# Supplementary Note: Sequential Mutation of a Nanobody Against the Toxin RelE

The target was the RelE toxin of an addiction module from unclassified Xanthomonadales; the sequence shown may be one domain of it. RelE toxins are best known for cutting messenger RNA on the ribosome. Structures and outcomes alike were computed from modelled interfaces, and nothing here was measured.

Target sequence: MRRLNLSRSAEKSLRRVPQKPQKQLAEKLLQLSIDPRPADSIKLADSDYFRVRVADYRIVYAFSTTTVEVLLVDHRDQVYRRLPR

The binder was a nanobody, numbered sequentially along the chain shown.

Starting design: QVQLQESGGGLVQPGGSLRLSCAASGDTSNIVAVGWYRQAPGHQRELVAVKYRVLPPIYTESVKGRFTISRDNARKMVYLQMNSLKPEDTAVYYCNARVFKDGTYDAGYEDYWGQGTQVTVSS

A model of the two together, with the target as the first chain:
Amino acid sequence: MRRLNLSRSAEKSLRRVPQKPQKQLAEKLLQLSIDPRPADSIKLADSDYFRVRVADYRIVYAFSTTTVEVLLVDHRDQVYRRLPR
Amino acid sequence: QVQLQESGGGLVQPGGSLRLSCAASGDTSNIVAVGWYRQAPGHQRELVAVKYRVLPPIYTESVKGRFTISRDNARKMVYLQMNSLKPEDTAVYYCNARVFKDGTYDAGYEDYWGQGTQVTVSS
């Protein structure tokens, strides 16, 4: 099981998510810690980042053999404006 | 700086219970995760349980349903309730606290560790 590292931005976003989708996001994050490339994951072009969907939210992340680095958790219409280059 | 001190380890028979305690001191206001790790002789330190302040507790598979991590922020304490102990749980248990380095994703984390408390499960 990989260690989850939540960025400051991702942590702040998770605090503001309503309880039901927050539980769904937490469950997805646990799944990513076991398998960081589920069938619904998408590699973002020209980057080391990946994306998965959970309800109306997106998780943008990277991973190594030991960690999952969660960069952003946002409502689906906002997440791409905040990606680092 | 954060300082951590574990207590509550000891010798227990299989099927028994122990409650580990971890007292945190210093600058504890920015701790984003607390956890328990363990290390048996000849093995690498492994995750037992971690509690991110924004997530439900996460447990390694071998302890799910038997161990419970909890945190008392007012007393600056972290606990690990260990039930139905097995010989395979024998290890030195370490308390861990994680603090964001200076504010950004790229800054990463600082980890603080206690010195450990021995748990021995044998008949």

In the starting model, the nanobody sat against a target strand (R3, L4, N5, L6) and the neighboring helices. CDR2 supplied much of the greasy contact: V54 packed on E11, L14 and R15, L55 on L14 and A26, P56 on A26, and I58 on L30. Beside them, R53 formed a salt bridge with E11, and Y52 hydrogen-bonded to the backbone of L4. V32 in CDR1 also packed on E11. In CDR3, F100 lay over L6, S7, R8 and E11, Y105 packed on S7 and L71, and Y109 packed on N5. R98 hydrogen-bonded to N5 and lay against R3, a residue of like charge, while D111 formed a salt bridge with R3. Each mutant below was built on the best design so far and compared with it.

## 1. G103V and T104Q

Both mutations fell in CDR3. G103 made only slight contact with the target's R8, and T104 had no steady partner. The double mutant was a poorer predicted binder, so neither mutation was carried forward. The model gave no placement it could trust, so new contacts cannot be read. One possible reason is that bulkier side chains were poorly tolerated in this part of the loop, but the two changes were not separated.

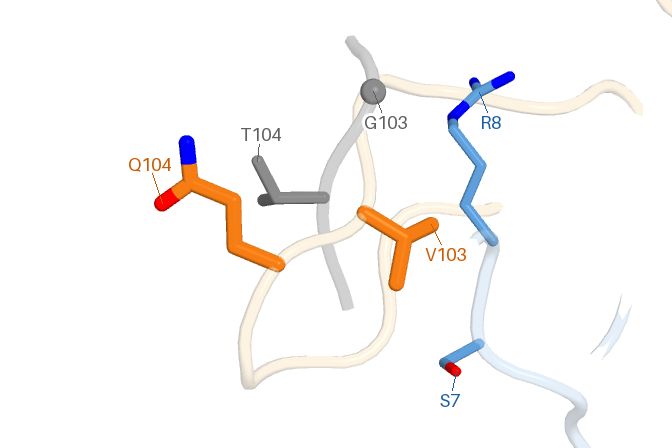
Close-up of G103V and T104Q laid onto the earlier design's pose, with the old side chains in gray, the new ones in orange and target residues S7 and R8 in blue. Here and below, any dashes link polar atoms that lie close in one sampled model; the description keeps to bonds found in a majority of the models.

## 2. L55I and A107R

In CDR2, L55 packed on the target's L14 and A26; in CDR3, A107 had no steady contact. The pair of mutations was predicted to be strongly beneficial, and both were kept. I55 now packed on L6, A26 and L29, while R107 hydrogen-bonded to Y49 and packed on L71. L47 and V50 of the binder also came to rest on R3. The likely reason is a better fit between greasy side chains in CDR2, perhaps helped by R107; this mutant alone could not divide the credit.

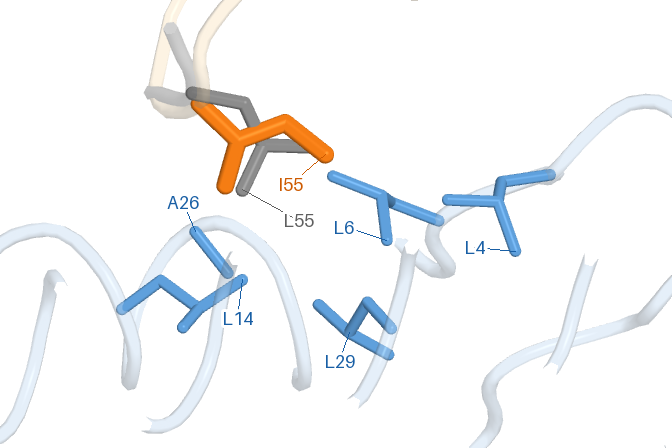
Close-up of L55I with target residues L4, L6, L14, A26 and L29.

## 3. Y105S and Y109F

Before these CDR3 mutations, Y105 had no steady contact in the best design so far, and Y109 only brushed the target's N5 and E69. The double mutant came out ahead in the prediction, and both mutations were carried forward. The backbone of S105 now hydrogen-bonded to R8, and F109 packed on N5. A smaller residue at 105 may have let the loop sit closer, while F109 kept its aromatic ring without the tyrosine hydroxyl. The separate contributions remained unknown.

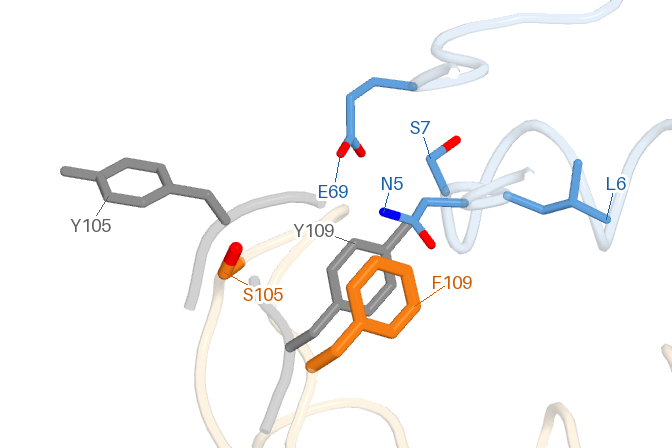
Close-up of Y105S and Y109F with target residues N5, L6, S7 and E69.

## 4. S105E and R107L

S105 held its backbone hydrogen bond to the target's R8, and R107 packed on S7 and L71 and hydrogen-bonded to Y49. Changing both weakened predicted binding, and the best design so far stood. E105 made only slight contact with R8 despite their opposite charges, and L107 kept S7 alone. D106 also lost its hydrogen bond to the backbone of S9. The likeliest reading is that the loop's polar contacts with the target were disturbed, though the contacts do not show which mutation was responsible.

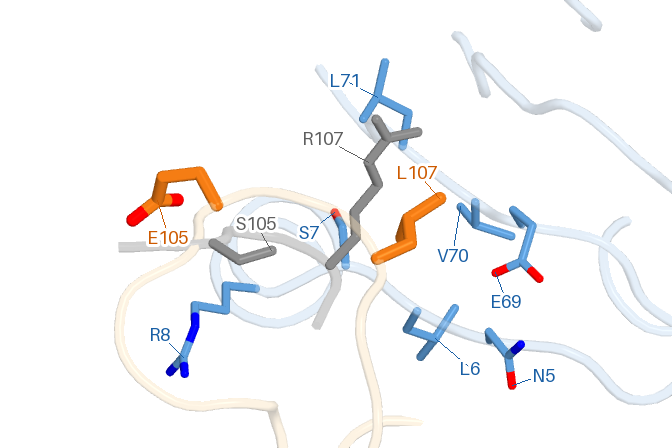
Close-up of S105E and R107L with target residues N5, L6, S7, R8, E69, V70 and L71.

## 5. V32A and R107A

V32, in CDR1, made slight contact with the target's E11, while R107 still packed on S7 and L71 and hydrogen-bonded to Y49. Together the mutations were predicted to be neutral, and neither was adopted. A32 touched E11 as lightly as V32 had, and A107 touched nothing steadily. Y52 gained packing on L6, and G103 a backbone hydrogen bond to R8, but V50 left R3. These exchanges may have offset one another, which would explain how the contacts of R107 could vanish without a clear predicted cost.

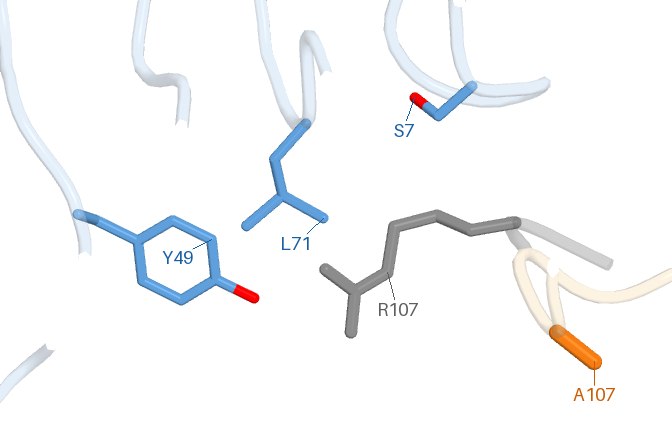
Close-up of R107A with target residues S7, Y49 and L71.

## 6. V54L and F100I

V54, in CDR2, packed on the target's E11, L14 and R15; F100, in CDR3, packed on S7 and R8. Replacing both was predicted to be strongly deleterious, and the mutations were dropped. No reliable pose emerged, so the new contacts are unknown. Both replacements were still greasy, which suggests that shape mattered here as well as hydrophobicity: leucine is larger than valine, and isoleucine lacks the aromatic ring of phenylalanine.

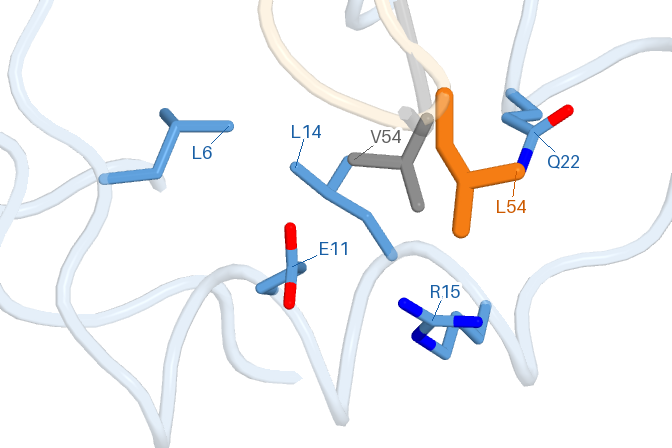
Close-up of V54L laid onto the earlier design's pose, with target residues L6, E11, L14, R15 and Q22.

## 7. Y52I and I55V

Both mutations were in CDR2. Y52 packed on the target's L4 and hydrogen-bonded to its backbone, while I55 packed on L6, A26 and L29. The mutant was a poorer predicted binder and was not kept. The binder settled in a different pose, with I52 on A26 and L30 and V55 on A26 and L29 but no longer on L6. Isoleucine cannot make the side-chain hydrogen bond that tyrosine made, and valine is smaller than isoleucine; either loss may have contributed.

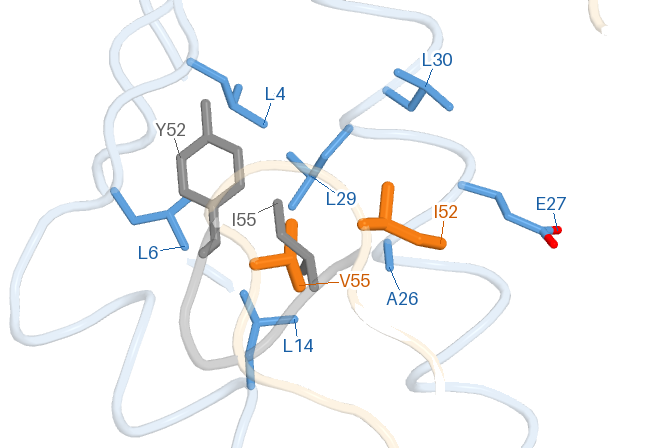
Close-up of Y52I and I55V with target residues L4, L6, L14, A26, E27, L29 and L30.

## 8. N96V, F100Q and R107K

Three CDR3 residues changed together. N96 hydrogen-bonded to the target's R3, F100 packed on S7 and R8, and R107 reached S7, L71 and Y49. Predicted binding was far weaker, and none of the three was retained. The model was too uncertain for contacts to be read. Valine cannot replace asparagine's side-chain hydrogen bond, and glutamine has no aromatic ring, so losses at 96 and 100 are plausible causes that this mutant does not separate.

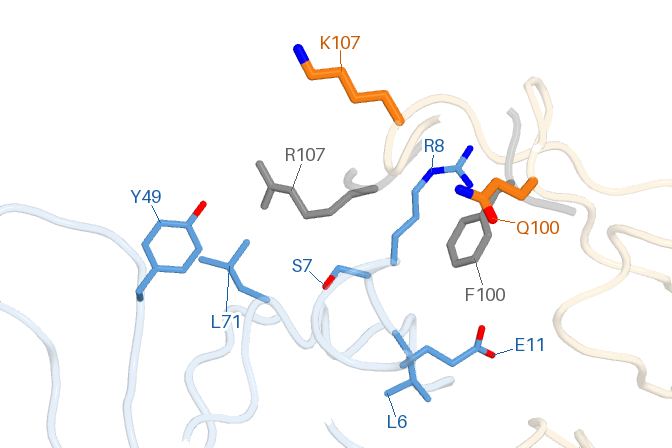
Close-up of F100Q and R107K laid onto the earlier design's pose, with target residues L6, S7, R8, E11, Y49 and L71.

## 9. V54Y, P56M and R107Y

In CDR2, V54 packed on the target's E11, L14 and R15, and P56 on A26; in CDR3, R107 packed on S7 and L71 and hydrogen-bonded to Y49. The triple mutant came out behind in the prediction and was set aside. Y54 reached the same three residues as V54, and Y107 still packed on S7 and L71, but M56 hardly met A26 and the bond to Y49 was gone. The contacts only partly account for the result; a bulky tyrosine at 54 may have fitted less well.

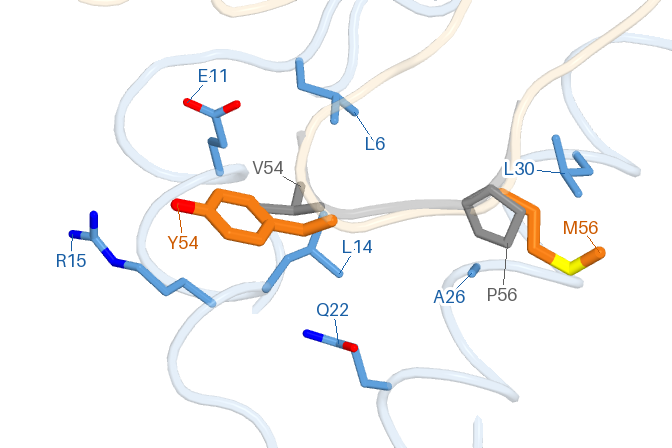
Close-up of V54Y and P56M with target residues L6, E11, L14, R15, Q22, A26 and L30.

## 10. I55V, D106F and R107T

I55 packed on the target's L6, A26 and L29. D106 was richly engaged, with hydrogen bonds to S7 and S9, another to the backbone of S9, a backbone-to-backbone bond with R8, and packing on R8. R107 met S7, L71 and Y49. Changing all three was predicted to be strongly deleterious, and the best design so far was unchanged. No trustworthy pose was available. Phenylalanine can supply neither aspartate's charge nor its side-chain hydrogen bonds, a likely but unisolated cause.

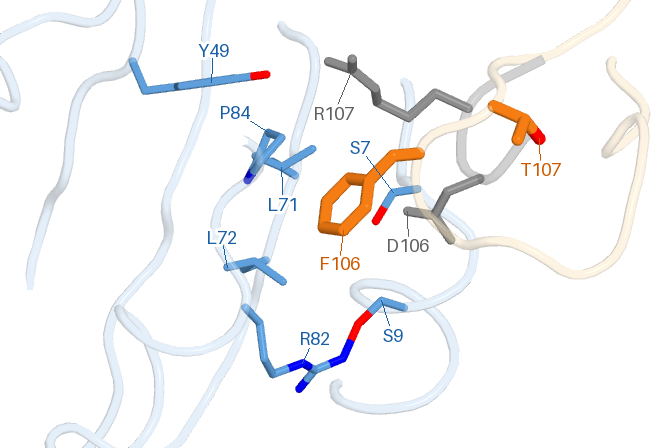
Close-up of D106F and R107T with target residues S7, S9, Y49, L71, L72, R82 and P84.

## 11. R53D and Y59I

These CDR2 mutations replaced R53, which formed a salt bridge with the target's E11 while lying near the like-charged R15, and Y59, which only grazed M1. The mutant was a much poorer predicted binder, and both mutations were discarded. Its pose was too uncertain to interpret. The simplest inference is charge: aspartate would set a negative group near E11 where a positive one had been.

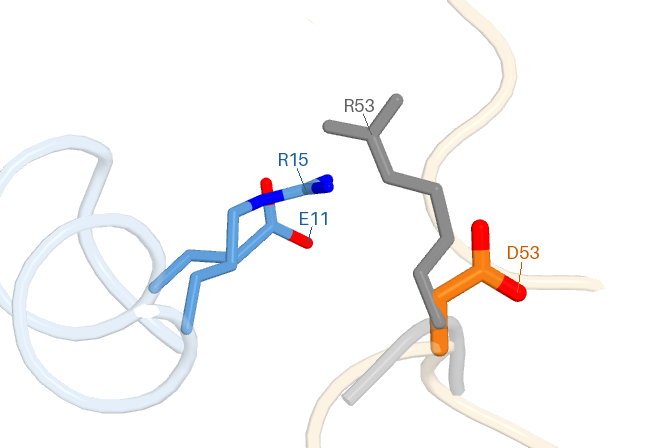
Close-up of R53D laid onto the earlier design's pose, with target residues E11 and R15.

## 12. V32A

This mutant tested the CDR1 mutation alone. V32 touched the target's E11 only lightly. The change was predicted to be neutral and was not carried forward. A32 kept the same slight contact. Around it, N30 gained a hydrogen bond to R8 and Y52 packed on L6, whereas Y37 lost its hydrogen bond to R3, and L47 and V50 lost their packing there. Gains and losses may have balanced. Because the pairing with R107A had also been neutral, the arginine at 107 appeared to add little in this background.

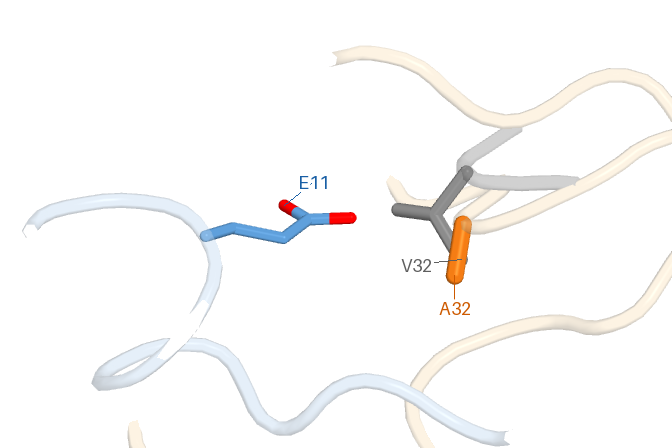
Close-up of V32A with target residue E11.

## 13. F109M

F109, in CDR3, packed on the target's N5. Replacing it alone made predicted binding weaker, and phenylalanine stayed. M109 only skimmed L6 and S7. D111 gained a salt bridge with R3, but D106 lost its backbone bond with R8 and a hydrogen bond to S9, and R107 came away from L71. Since methionine is also greasy, the likely difference is the flat aromatic ring, which seems to have suited N5 better than a flexible chain.

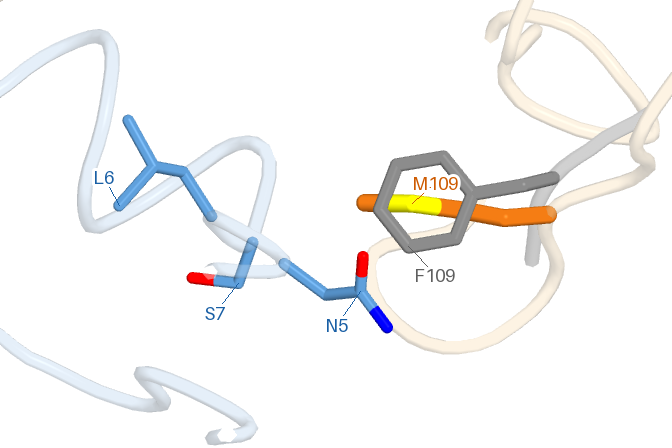
Close-up of F109M with target residues N5, L6 and S7.

## 14. R53Y and R107Y

R53 held its salt bridge with the target's E11, near R15, and R107 packed on S7 and L71 and hydrogen-bonded to Y49. With tyrosine at both positions, the mutant fell far behind in the prediction, and neither mutation was accepted. The model offered no dependable pose. Tyrosine carries no positive charge to pair with E11, so losing R53 is the likelier cause, although the two mutations were made together.

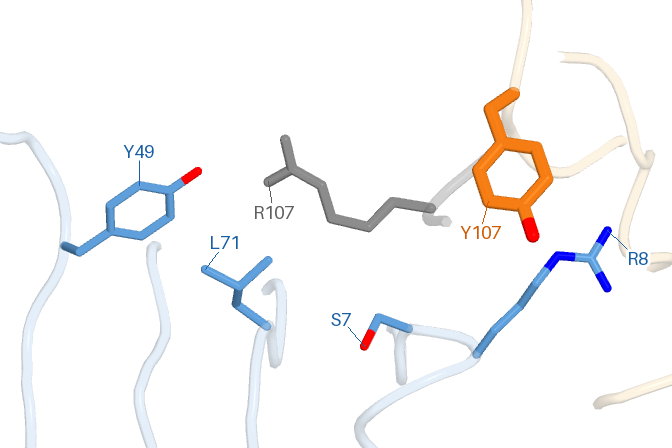
Close-up of R107Y laid onto the earlier design's pose, with target residues S7, R8, Y49 and L71.

## 15. R98G

R98, in CDR3, packed on the target's R3 despite their like charges and hydrogen-bonded to N5. Its replacement by glycine was predicted to be beneficial, and R98G joined the best design so far. G98 made only slight contact with R3. D111 now formed a salt bridge with R3, the backbone of G108 hydrogen-bonded to E69, and I58 packed on L4, while Y37 lost its hydrogen bond to R3 and P56 its packing on A26. Relief of the repulsion between two arginines probably outweighed the contacts given up.

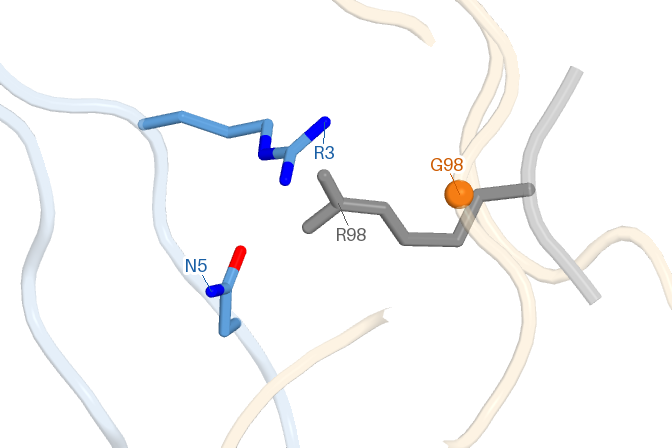
Close-up of R98G with target residues R3 and N5.

## 16. Y52I and D111A

Y52, in CDR2, packed on the target's L4 and hydrogen-bonded to its backbone; D111, in CDR3, formed a salt bridge with R3. The double mutant was predicted to be strongly deleterious, so both original residues remained. No firm pose was obtained. Isoleucine cannot make tyrosine's side-chain hydrogen bond, and alanine has no charge to offer R3. Either loss could matter, and their shares are unknown.

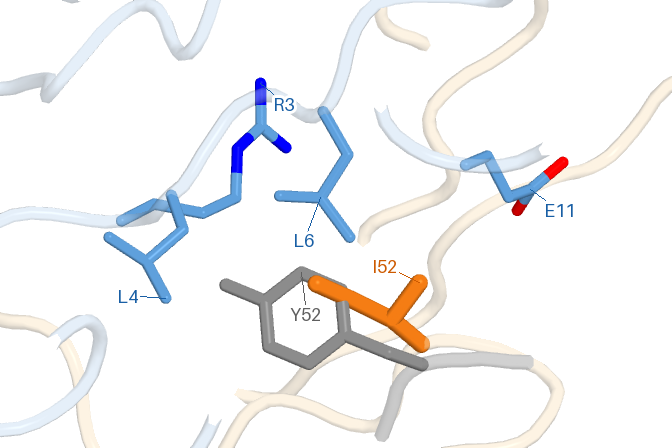
Close-up of Y52I laid onto the earlier design's pose, with target residues R3, L4, L6 and E11.

## 17. V32A, I58F and G103A

V32 made slight contact with the target's E11, I58 packed on M1, L4 and L30, and G103 had no steady contact. The triple mutant was a better predicted binder, and all three mutations were carried forward. A32 still only brushed E11, F58 packed on L4, L29 and L30, and the backbone of A103 hydrogen-bonded to R8. N30 also hydrogen-bonded to R8, while G108 lost its backbone bond to E69. The larger aromatic side chain at 58 probably helped by covering more of the leucine surface, but it was not tested alone.

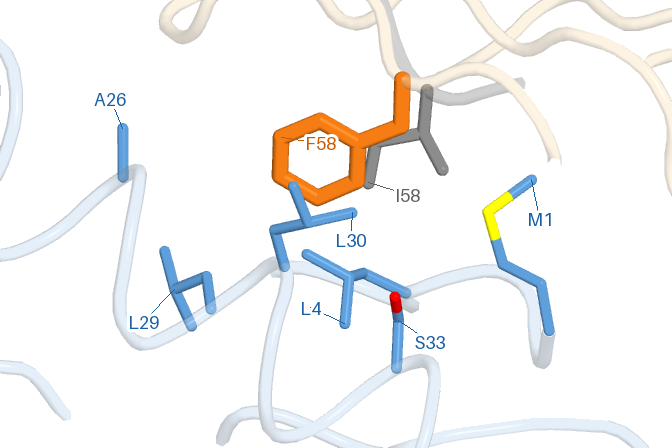
Close-up of I58F with target residues M1, L4, A26, L29, L30 and S33.

## 18. R53G and F100W

R53 paired with the target's E11 while lying close to the like-charged R8 and R15, and F100 packed on S7 and R8. Changing both left predicted binding far weaker, and the mutations were rejected. W100 actually gained contacts, packing on S7, R8 and E11 and hydrogen-bonding to the backbone of L6. G53 barely met E11, however, the pose shifted, and L47 and V50 left R3. Loss of the charged pair at 53 is the likeliest reason, though a poor fit of the larger tryptophan cannot be excluded.

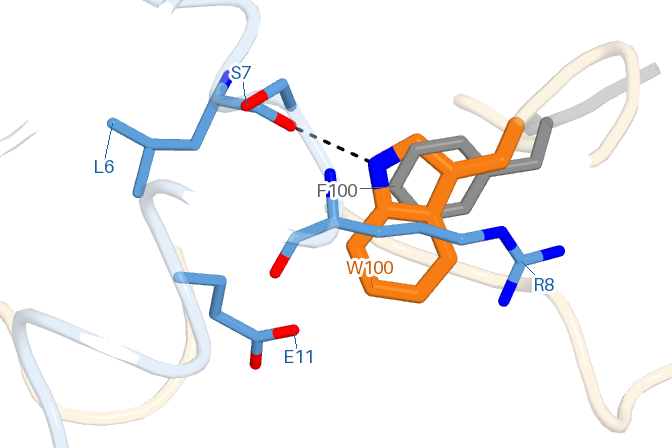
Close-up of F100W with target residues L6, S7, R8 and E11.

## The final design

The best design overall was the mutant carrying V32A, I58F and G103A on top of the earlier gains. Relative to the start, it also held L55I, R98G, Y105S, A107R and Y109F. It was a far better predicted binder than the starting design, with a confidently modelled interface.

Final design: QVQLQESGGGLVQPGGSLRLSCAASGDTSNIAAVGWYRQAPGHQRELVAVKYRVIPPFYTESVKGRFTISRDNARKMVYLQMNSLKPEDTAVYYCNAGVFKDATSDRGFEDYWGQGTQVTVSS

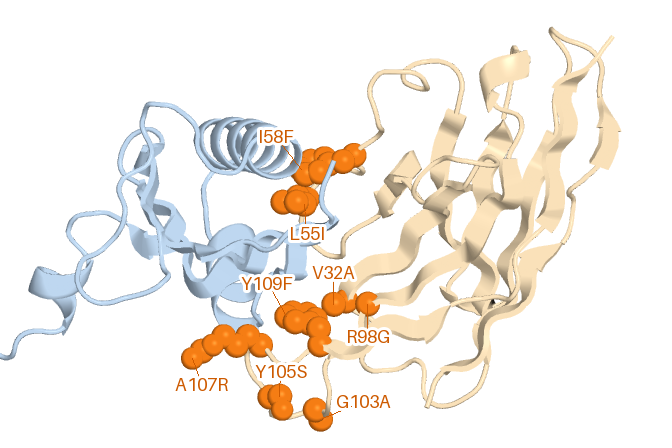
The whole final complex, with the target in pale blue, the binder in pale orange and the side chains that differ from the start as orange spheres.

## What this target wants from a binder

The predictions favor a greasy CDR2 set against the target's strand and helices. Position 55 suited isoleucine, which packed on L6, A26 and L29; both mutants with valine there fared worse, though never with valine alone. Position 54 favored compact valine over leucine or tyrosine, again in combined mutants. At 58, a large aromatic side chain facing L4, L29 and L30 looked promising. Y52 is best kept for its bond to the backbone of L4, since both mutants with isoleucine there lost ground.

Charge needs matching. An arginine at 53 faces E11, and every mutant that replaced it, with aspartate, tyrosine or glycine, was predicted to be far worse. Near the target's R3, the predictions favor an acidic D111 and disfavor an arginine at 98, the latter shown by a single mutation.

In CDR3, F100 is best left alone: isoleucine, glutamine and tryptophan all appeared in much poorer predicted binders, always with other changes. At 109, phenylalanine was preferred to methionine in a direct test. Small residues at 103 and 105 accompanied backbone hydrogen bonds to R8, and D106 is worth preserving for its bonds around R8 and S9. Positions 32 and 107 seem more forgiving, as alanine at either cost little in the prediction. What to avoid, then, is like charge beside R3, loss of the positive charge facing E11, and bulk or altered shape where the greasy contacts already fit.